The target is an ArnR1-like winged helix-turn-helix domain-containing protein from Nitrososphaeria, possibly just one domain of it. A nanobody of 125 residues is modelled against a site made of helices and a loop.

Target sequence: MDDFNFANKDVQYLADRLLNKLYIESKGDEWISIPIVPLYNKILEQTTEPPDDLLKKHVLQCLAGEGFIEIDHALEEIHITYEGKRYLNKVPSLS

Starting nanobody: QVQLQESGGGLVQPGGSLRLSCAASGLTDSTYLIGWFRQAPGKEREFVAMIVWSLGITDYADSVKGRFTISRDNGKNTVYLQMDSLKPEDTAVYYCAAQEYEGGTDFTPENIDSWGQGTQVTVSS

A model of the two together, with the target as the first chain:
């Protein structure tokens, strides 16, 4: 938990950015769910070679596996958890 | 340790163009943020542009958006800064900078692991 570490650091970079953006968009409210696609579009808007869908899905699976988000697969929405906010507080430049 | 060598600076008239290159060595399979800062006389180094080496995600300072383009060539381990529509205010020493990403760190001078030696860009009539 303390030093969240993906085997692939690109996954960690994207996970950190997605989690931080989710925190901002939800205003830290664990009960507010945010649609996945618009959220990714916002963090990738200046990218000329965006990550493929498999990498994007893997990032979500990793965040959910760490307990930082919960995924509503039917609505394709996510919300931040207490543990996700706790992780962001350990990384001052994101919070 | 990543090593960085800049080239491509020079003297150019307003409205002109230059392309800076930053050759990187020592890159591993980690995630690197590589980009450019600039420093005018009597001022602090300021962010110009950044690219995530493996992902191609870019970011720019507001003052250069639409005029500067950062890119990379994976085969040459080189980052480029294409600078168009140059203004006298762009005059500075341009530094290539690299940071190995560690959870949540921003691309700021305090977090940079490696700096190049700098290349002078002068925009003058």
């Amino acid at each position: 938990m303390d030093d969240f570490n993906f085997a692939n650091k690109d996954v960690q970079y994207l996970a950190d950015r997605l989690l931080n953006k989710l925190y901002i968009e939800s205003k830290g409210d664990e009960w507010i769910s945010i649609p996945i696609v618009p959220l990714y579009n916002k963090i990738l808007e200046q990218t000329t070679e965006p990550p493929d869908d498999l990498l994007k899905k893997h990032v979500l699976q990793c965040l959910a596996g760490e307990g930082f988000i919960e995924i509503d697969h039917a609505l394709e929405e996510i919300h931040i958890t207490y543990e996700g906010k706790r992780y962001l507080n350990k990384v001052p430049s994101l919070s | 340790q990543v090593q960085l060598q800049e080239s491509g600076g020079g003297l150019v008239q307003p409205g002109g163009s230059l392309r800076l290159s930053c050759a990187a060595s020592g890159l591993t399979d980690s995630t690197y943020l590589i980009g450019w800062f600039r420093q005018a006389p009597g001022k602090e180094r300021e962010f110009v542009a950044m690219i995530v080496w493996s992902l191609g995600i870019t970011d720019y300072a507001d003052s250069v958006k639409g005029r500067f383009t950062i890119s990379r060539d994976n085969g040459k381990n080189t980052v480029y800064l294409q600078m168009d529509s140059l203004k006298p205010e762009d005059t500075a020493v341009y530094y290539c900078a690299a940071q190995e990403y560690e959870g949540g760190t921003d691309f700021t001078p305090e977090n940079i692991d490696s700096w190049g030696q700098g290349t002078q860009v002068t925009v003058s009539s």

Both chains are numbered sequentially, without an antibody numbering scheme. The site includes the target's helical stretch from Lys9 to Arg17, the loop around Gln46, and Tyr87 and Leu88. All structures and binding effects here come from computation, not experiment.

Each variant is made from the incumbent, the best design so far, and compared with it. Replacements are always in the binder.

## Variant 1

What is the expected effect of changing threonine 31 to glutamine, valine 52 to methionine and glycine 104 to leucine?

Prediction: Binding is expected to stay about the same, so the incumbent remains. The pose shifts. In CDR1, Gln31 still touches target Lys9 but loses threonine's hydrogen bonds to Lys9 and Asp10. In CDR2, Met52 reaches target Asp10 as well as Tyr13. In CDR3, Leu104 gives up a hydrogen bond to target Ser93 and packs against Asp16, Tyr87 and Leu88. Gains and losses may cancel.

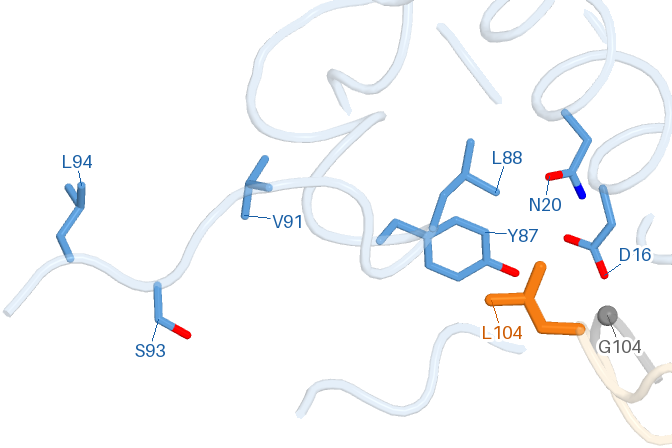
Glycine 104 (old, gray) to leucine (new, orange), with target residues including Asp16, Tyr87 and Leu88 in blue. The close-ups each come from a single predicted structure, whose polar contacts are dashed; only those that persist from model to model count as bonds in the text.

## Variant 2

Does changing serine 54 to lysine, tyrosine 101 to arginine and glycine 104 to histidine compromise recognition?

Prediction: Yes, modelled recognition is severely compromised. No reliable pose emerges. In the incumbent, Ser54 hydrogen-bonds to target Asp10, while Tyr101 lies against Gln12 and Tyr13 and bonds to Asp16. Positive charges might seem suited to those aspartates, but this combination is rejected, with no single replacement identifiable as the cause.

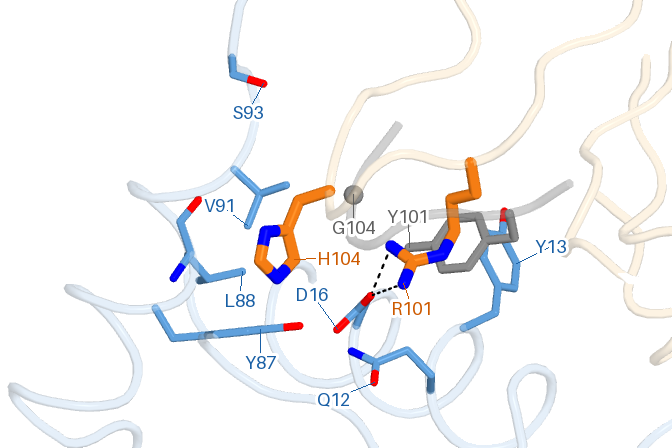
Glycine 104 to histidine and tyrosine 101 to arginine, with target Gln12, Tyr13 and Asp16.

## Variant 3

Compared with the incumbent, does threonine 58 to alanine improve binding?

Prediction: No, computed binding is on a par, and the incumbent stays. This CDR2 position loses its hydrogen bond to the backbone of target Gln46, and binder Thr31 loses one to Lys9. Binder Tyr60 now meets Gln46, perhaps compensating.

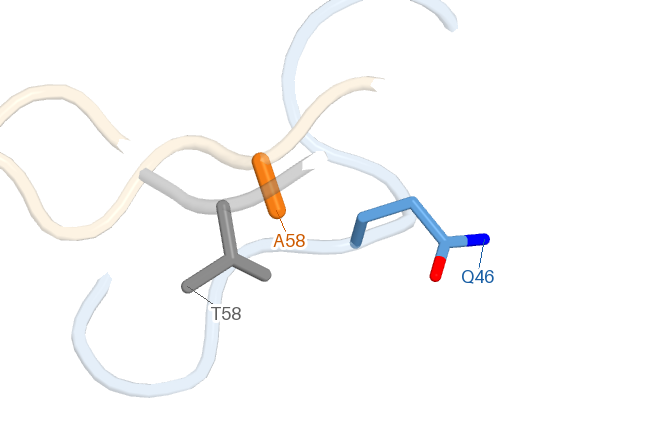
Threonine 58 to alanine, beside target Gln46.

## Variant 4

Does glycine 104 to valine strengthen the binder's hold?

Prediction: No, modelled binding stays roughly where it was, and valine is not kept. Val104 retains the backbone hydrogen bond to target Asp16, drops the one to Ser93, and packs against Asp16, Tyr87, Val91 and Leu94. Added nonpolar contact here apparently brings no net benefit.

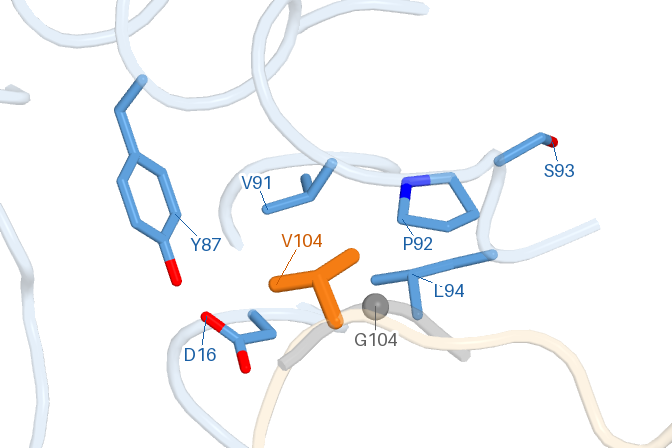
Glycine 104 to valine, with target Asp16, Tyr87, Val91 and Leu94.

## Variant 5

How should isoleucine 57 to valine, aspartate 59 to phenylalanine and glycine 104 to leucine affect binding?

Prediction: They are expected to enhance it, and all three carry forward. In CDR2, Asp59 only grazed target Gln46, whereas Phe59 packs against Tyr13, Arg17 and Leu44. Position 57 trades target Leu44 and Thr47 for Pro51, and Leu104 meets Tyr87 and Leu88.

The pose shifts, bringing binder Met50 onto target Tyr13 and binder Leu55 onto the target's own Leu55. Binder Thr31 loses its bonds to Asp10, and framework Arg72 its salt bridge to target Glu49. Burying an aromatic ring plausibly helps, but no replacement can be credited separately.

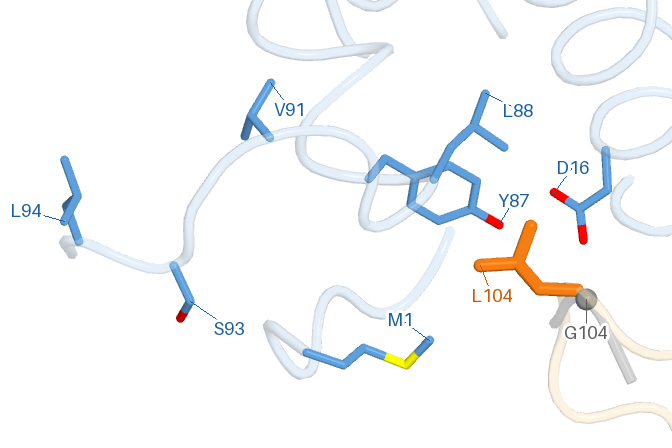
Glycine 104 to leucine, with target Asp16, Tyr87 and Leu88.

## Variant 6

Does leucine 55 to isoleucine compromise recognition?

Prediction: No, predicted recognition improves, and this becomes the incumbent. The CDR2 side chain keeps target Asp10, Leu14 and Leu55 but leaves Val11. Isoleucine branches nearer the backbone and may fit this largely hydrophobic patch better, though the contacts do not explain the gain.

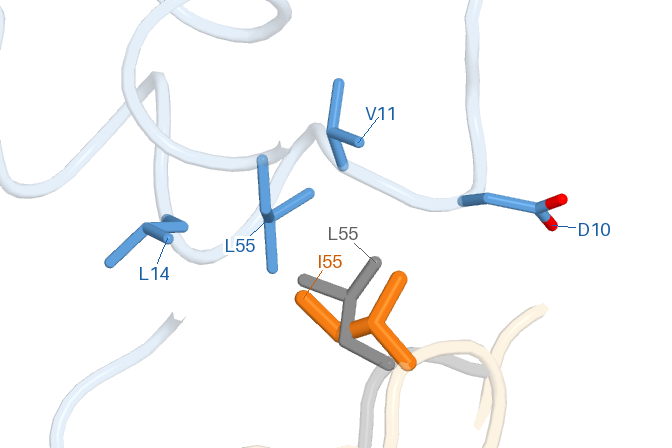
Leucine 55 to isoleucine, with target Asp10, Val11, Leu14 and Leu55.

## Variant 7

Against the present incumbent, does threonine 58 to alanine improve binding?

Prediction: Yes, computed binding improves, and Ala58 is kept. Either residue only brushes target Gln46 and Thr47, so contacts offer no explanation. Thr58 had already lost the hydrogen bond it made in the starting pose, which may be why a previously neutral replacement now helps.

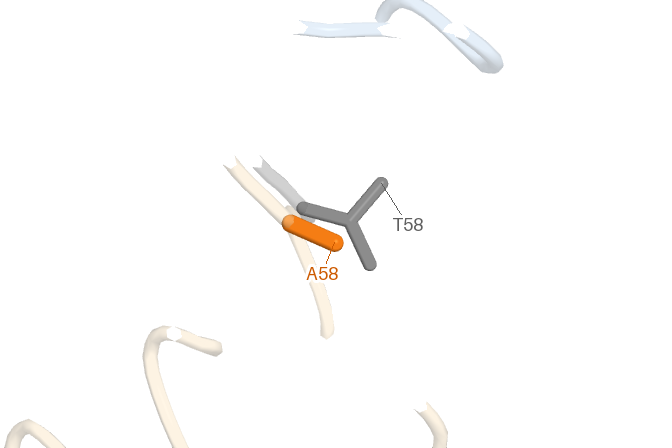
Threonine 58 to alanine, with no target residue near enough to draw.

## Variant 8

Does leucine 33 to arginine tighten the hold on the target?

Prediction: No, modelled binding gets much weaker. Leu33, in CDR1, rests against target Tyr13, and with arginine there is no dependable pose. A long, charged side chain probably suits this nonpolar contact poorly.

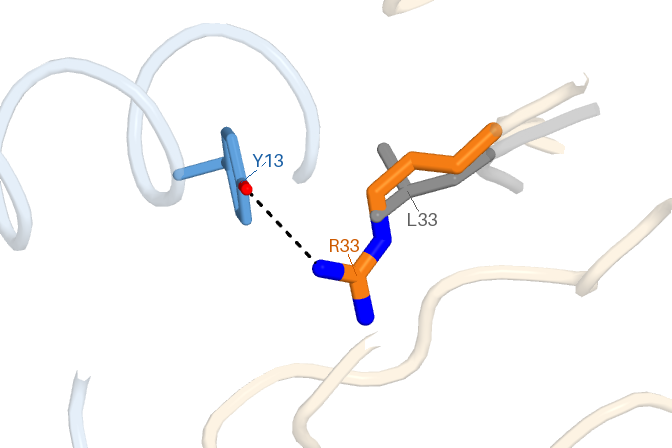
Leucine 33 to arginine, beside target Tyr13.

## Variant 9

What is expected from serine 54 to arginine, tyrosine 101 to leucine and leucine 104 to methionine?

Prediction: Binding is expected to diminish sharply. Arg54 forms a salt bridge with target Asp10 in place of serine's bond to its backbone. Leu101 keeps Tyr13 but loses Gln12 and Asp16, while Met104 leaves Asp16, Tyr87 and Leu88 for Lys9 and Gln12. In the shifted pose, binder Phe59 also loses Leu44 and Gln46. The salt bridge seemingly cannot offset these combined losses.

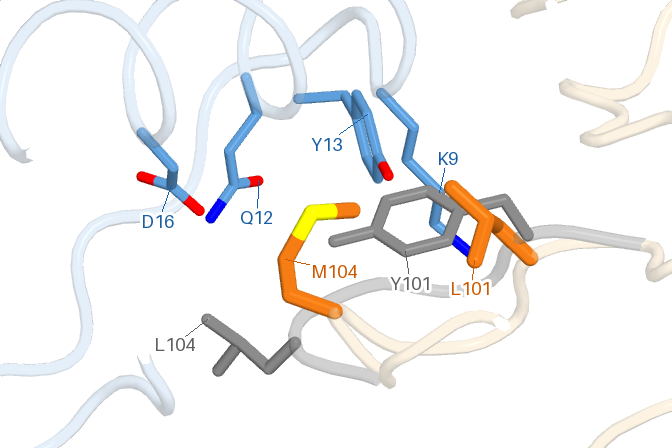
Leucine 104 to methionine and tyrosine 101 to leucine, with target Lys9, Gln12, Tyr13 and Asp16, the old binder overlaid on the new pose.

## Variant 10

Does leucine 33 to tyrosine compromise recognition?

Prediction: Yes, predicted recognition suffers badly. Leucine's contact with target Tyr13 gives way to no trustworthy pose. Aromatic rings can stack, but there may be too little room here for another.

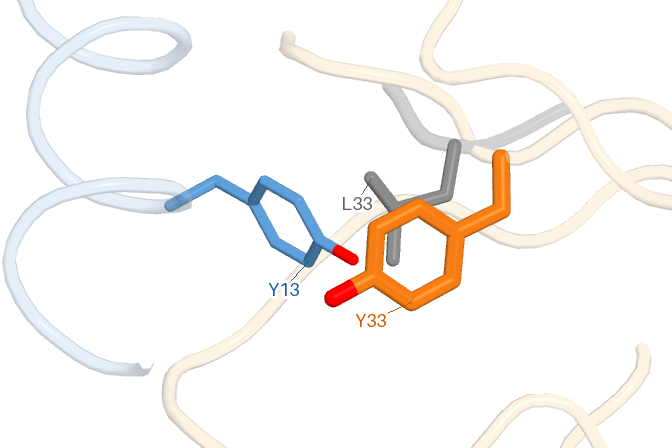
Leucine 33 to tyrosine, beside target Tyr13.

## Variant 11

Do leucine 33 to isoleucine, valine 57 to threonine and tyrosine 101 to asparagine improve on the incumbent?

Prediction: No, computed binding declines steeply. The complex cannot be modelled with confidence. The original residues packed against target Tyr13, Pro51, and Gln12 with Tyr13, respectively. Reshaping one contact and making the others more polar may be too disruptive, but their effects cannot be separated.

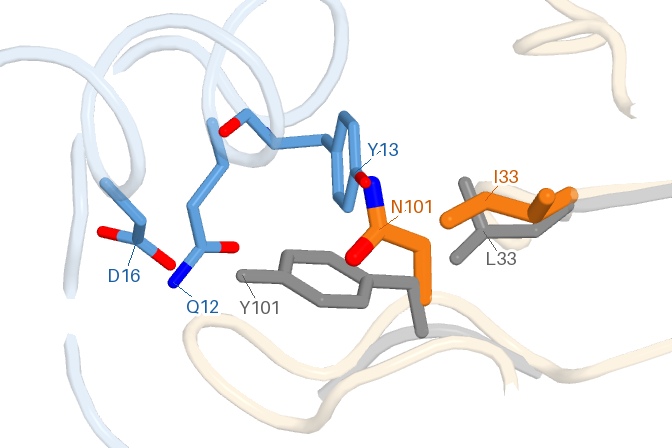
Tyrosine 101 to asparagine and leucine 33 to isoleucine, overlaid on the earlier pose with target Gln12, Tyr13 and Asp16.

## Variant 12

Does leucine 33 to phenylalanine strengthen binding?

Prediction: No, modelled binding is far weaker. Again no credible pose forms. Phenylalanine has neither arginine's charge nor tyrosine's hydroxyl, so size or shape is the likely shared problem beside target Tyr13.

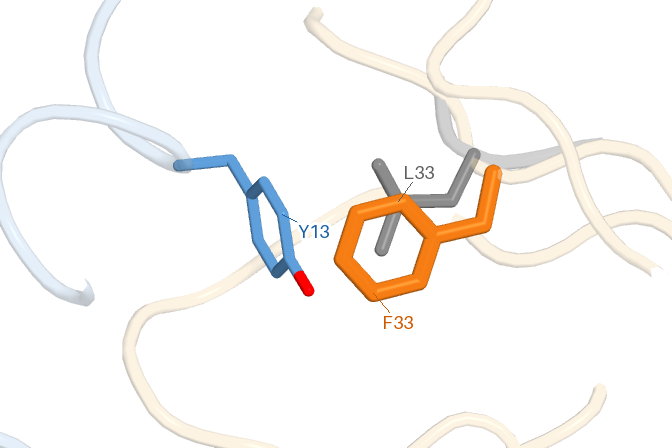
Leucine 33 to phenylalanine, beside target Tyr13.

## Variant 13

What effect is expected from valine 57 to glutamate?

Prediction: It is expected to diminish binding greatly. Valine sat against target Pro51. Glutamate instead hydrogen-bonds to Tyr13, forms a salt bridge with Arg17 and touches Thr47. The pose moves, and binder Leu33 and Met50 lose Tyr13. The new polar bonds appear to come at the expense of more valuable packing.

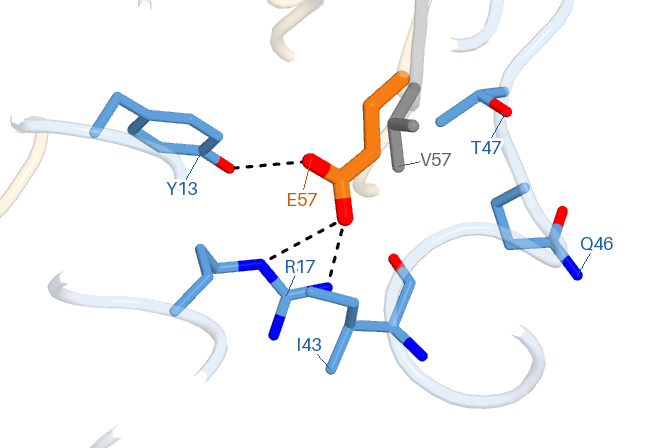
Valine 57 to glutamate, with target Tyr13, Arg17 and Thr47, the old binder overlaid on the new pose.

## Variant 14

Does glycine 103 to leucine compromise recognition?

Prediction: Yes, predicted recognition is compromised. Gly103, in CDR3, hardly reached the target, whereas Leu103 packs against Asp16, Tyr87 and Leu88. Binder Leu104 gains target Asn20 but loses Tyr87 and its backbone bond to Asp16. The two leucines seem to compete for one patch.

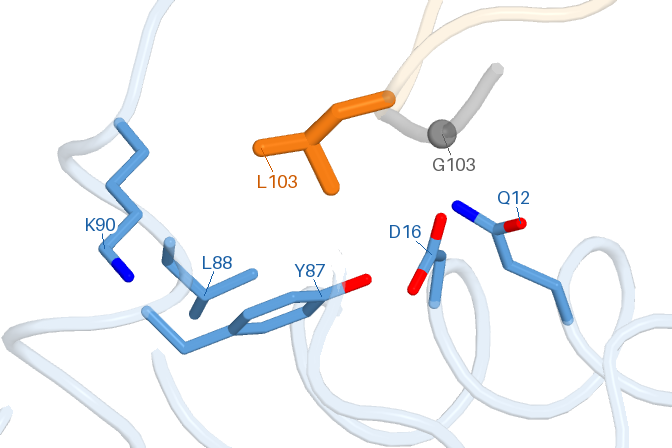
Glycine 103 to leucine, with target Asp16, Tyr87 and Leu88.

## Variant 15

Relative to the incumbent, does phenylalanine 59 to histidine improve binding?

Prediction: No, computed binding falls substantially. Phe59 spans target Tyr13, Arg17, Leu44, Gln46 and Thr47. His59 keeps only Arg17, adding a hydrogen bond to it, and the pose shifts. A smaller, more polar ring probably cannot hold the helix and loop surfaces at once.

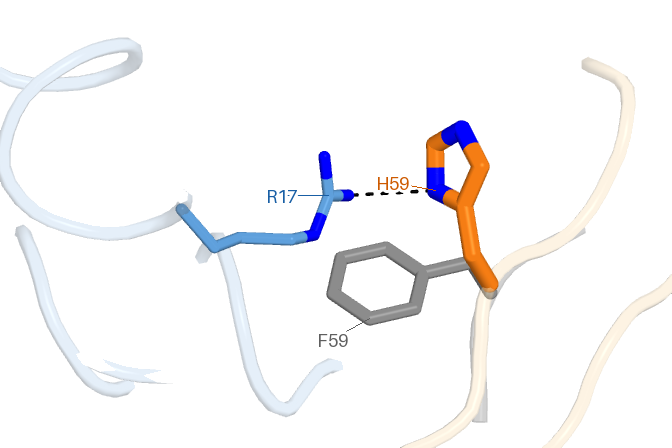
Phenylalanine 59 to histidine, with target Arg17, the old binder overlaid on the new pose.

## Variant 16

Does serine 54 to leucine strengthen the binder's hold?

Prediction: No, modelled binding gets weaker. Leucine still touches target Asp10 but has no hydroxyl to bond with its backbone. Losing that bond probably accounts for the decline.

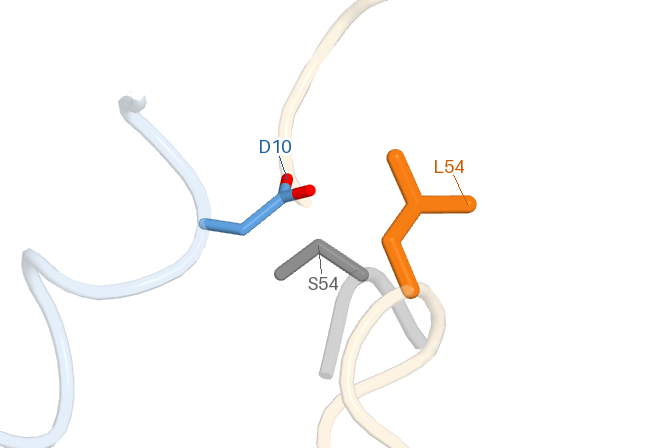
Serine 54 to leucine, beside target Asp10.

## The resulting design

Variant 7 is the overall best, predicted to bind far better than the start, with a confidently modelled interface. It carries Ile55, Val57, Ala58, Phe59 and Leu104.

Final sequence: QVQLQESGGGLVQPGGSLRLSCAASGLTDSTYLIGWFRQAPGKEREFVAMIVWSIGVAFYADSVKGRFTISRDNGKNTVYLQMDSLKPEDTAVYYCAAQEYEGLTDFTPENIDSWGQGTQVTVSS

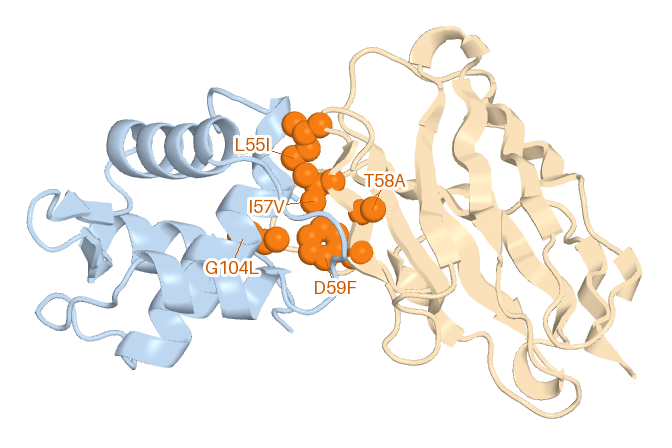
The whole final complex, target pale blue and binder pale orange, with side chains that differ from the start as orange spheres.

The predictions favor nonpolar packing around target Tyr13, supplied by binder Leu33, Met50, Val52, Phe59 and Tyr101. Position 33 prefers leucine to anything larger tested, and position 59 prefers a hydrophobic ring that also reaches target Arg17 and Leu44. Isoleucine suits position 55 against target Leu14 and Leu55, valine suits 57 against Pro51, and alanine suits 58 in this pose.

Hydrogen bonds surround that core. Binder Thr31 and Ser54 bond to the backbone of target Lys9 and Asp10, and Tyr101 and the Leu104 backbone bond to Asp16. Framework Tyr60 and Lys65 hold the target loop at Gln46 and Glu45.

The models favor keeping a small polar residue at 54 and glycine at 103. Tyr101 is also best retained, although it was never replaced alone. They disfavor bulk at 33, negative charge at 57, histidine at 59, and salt bridges gained at the cost of packing.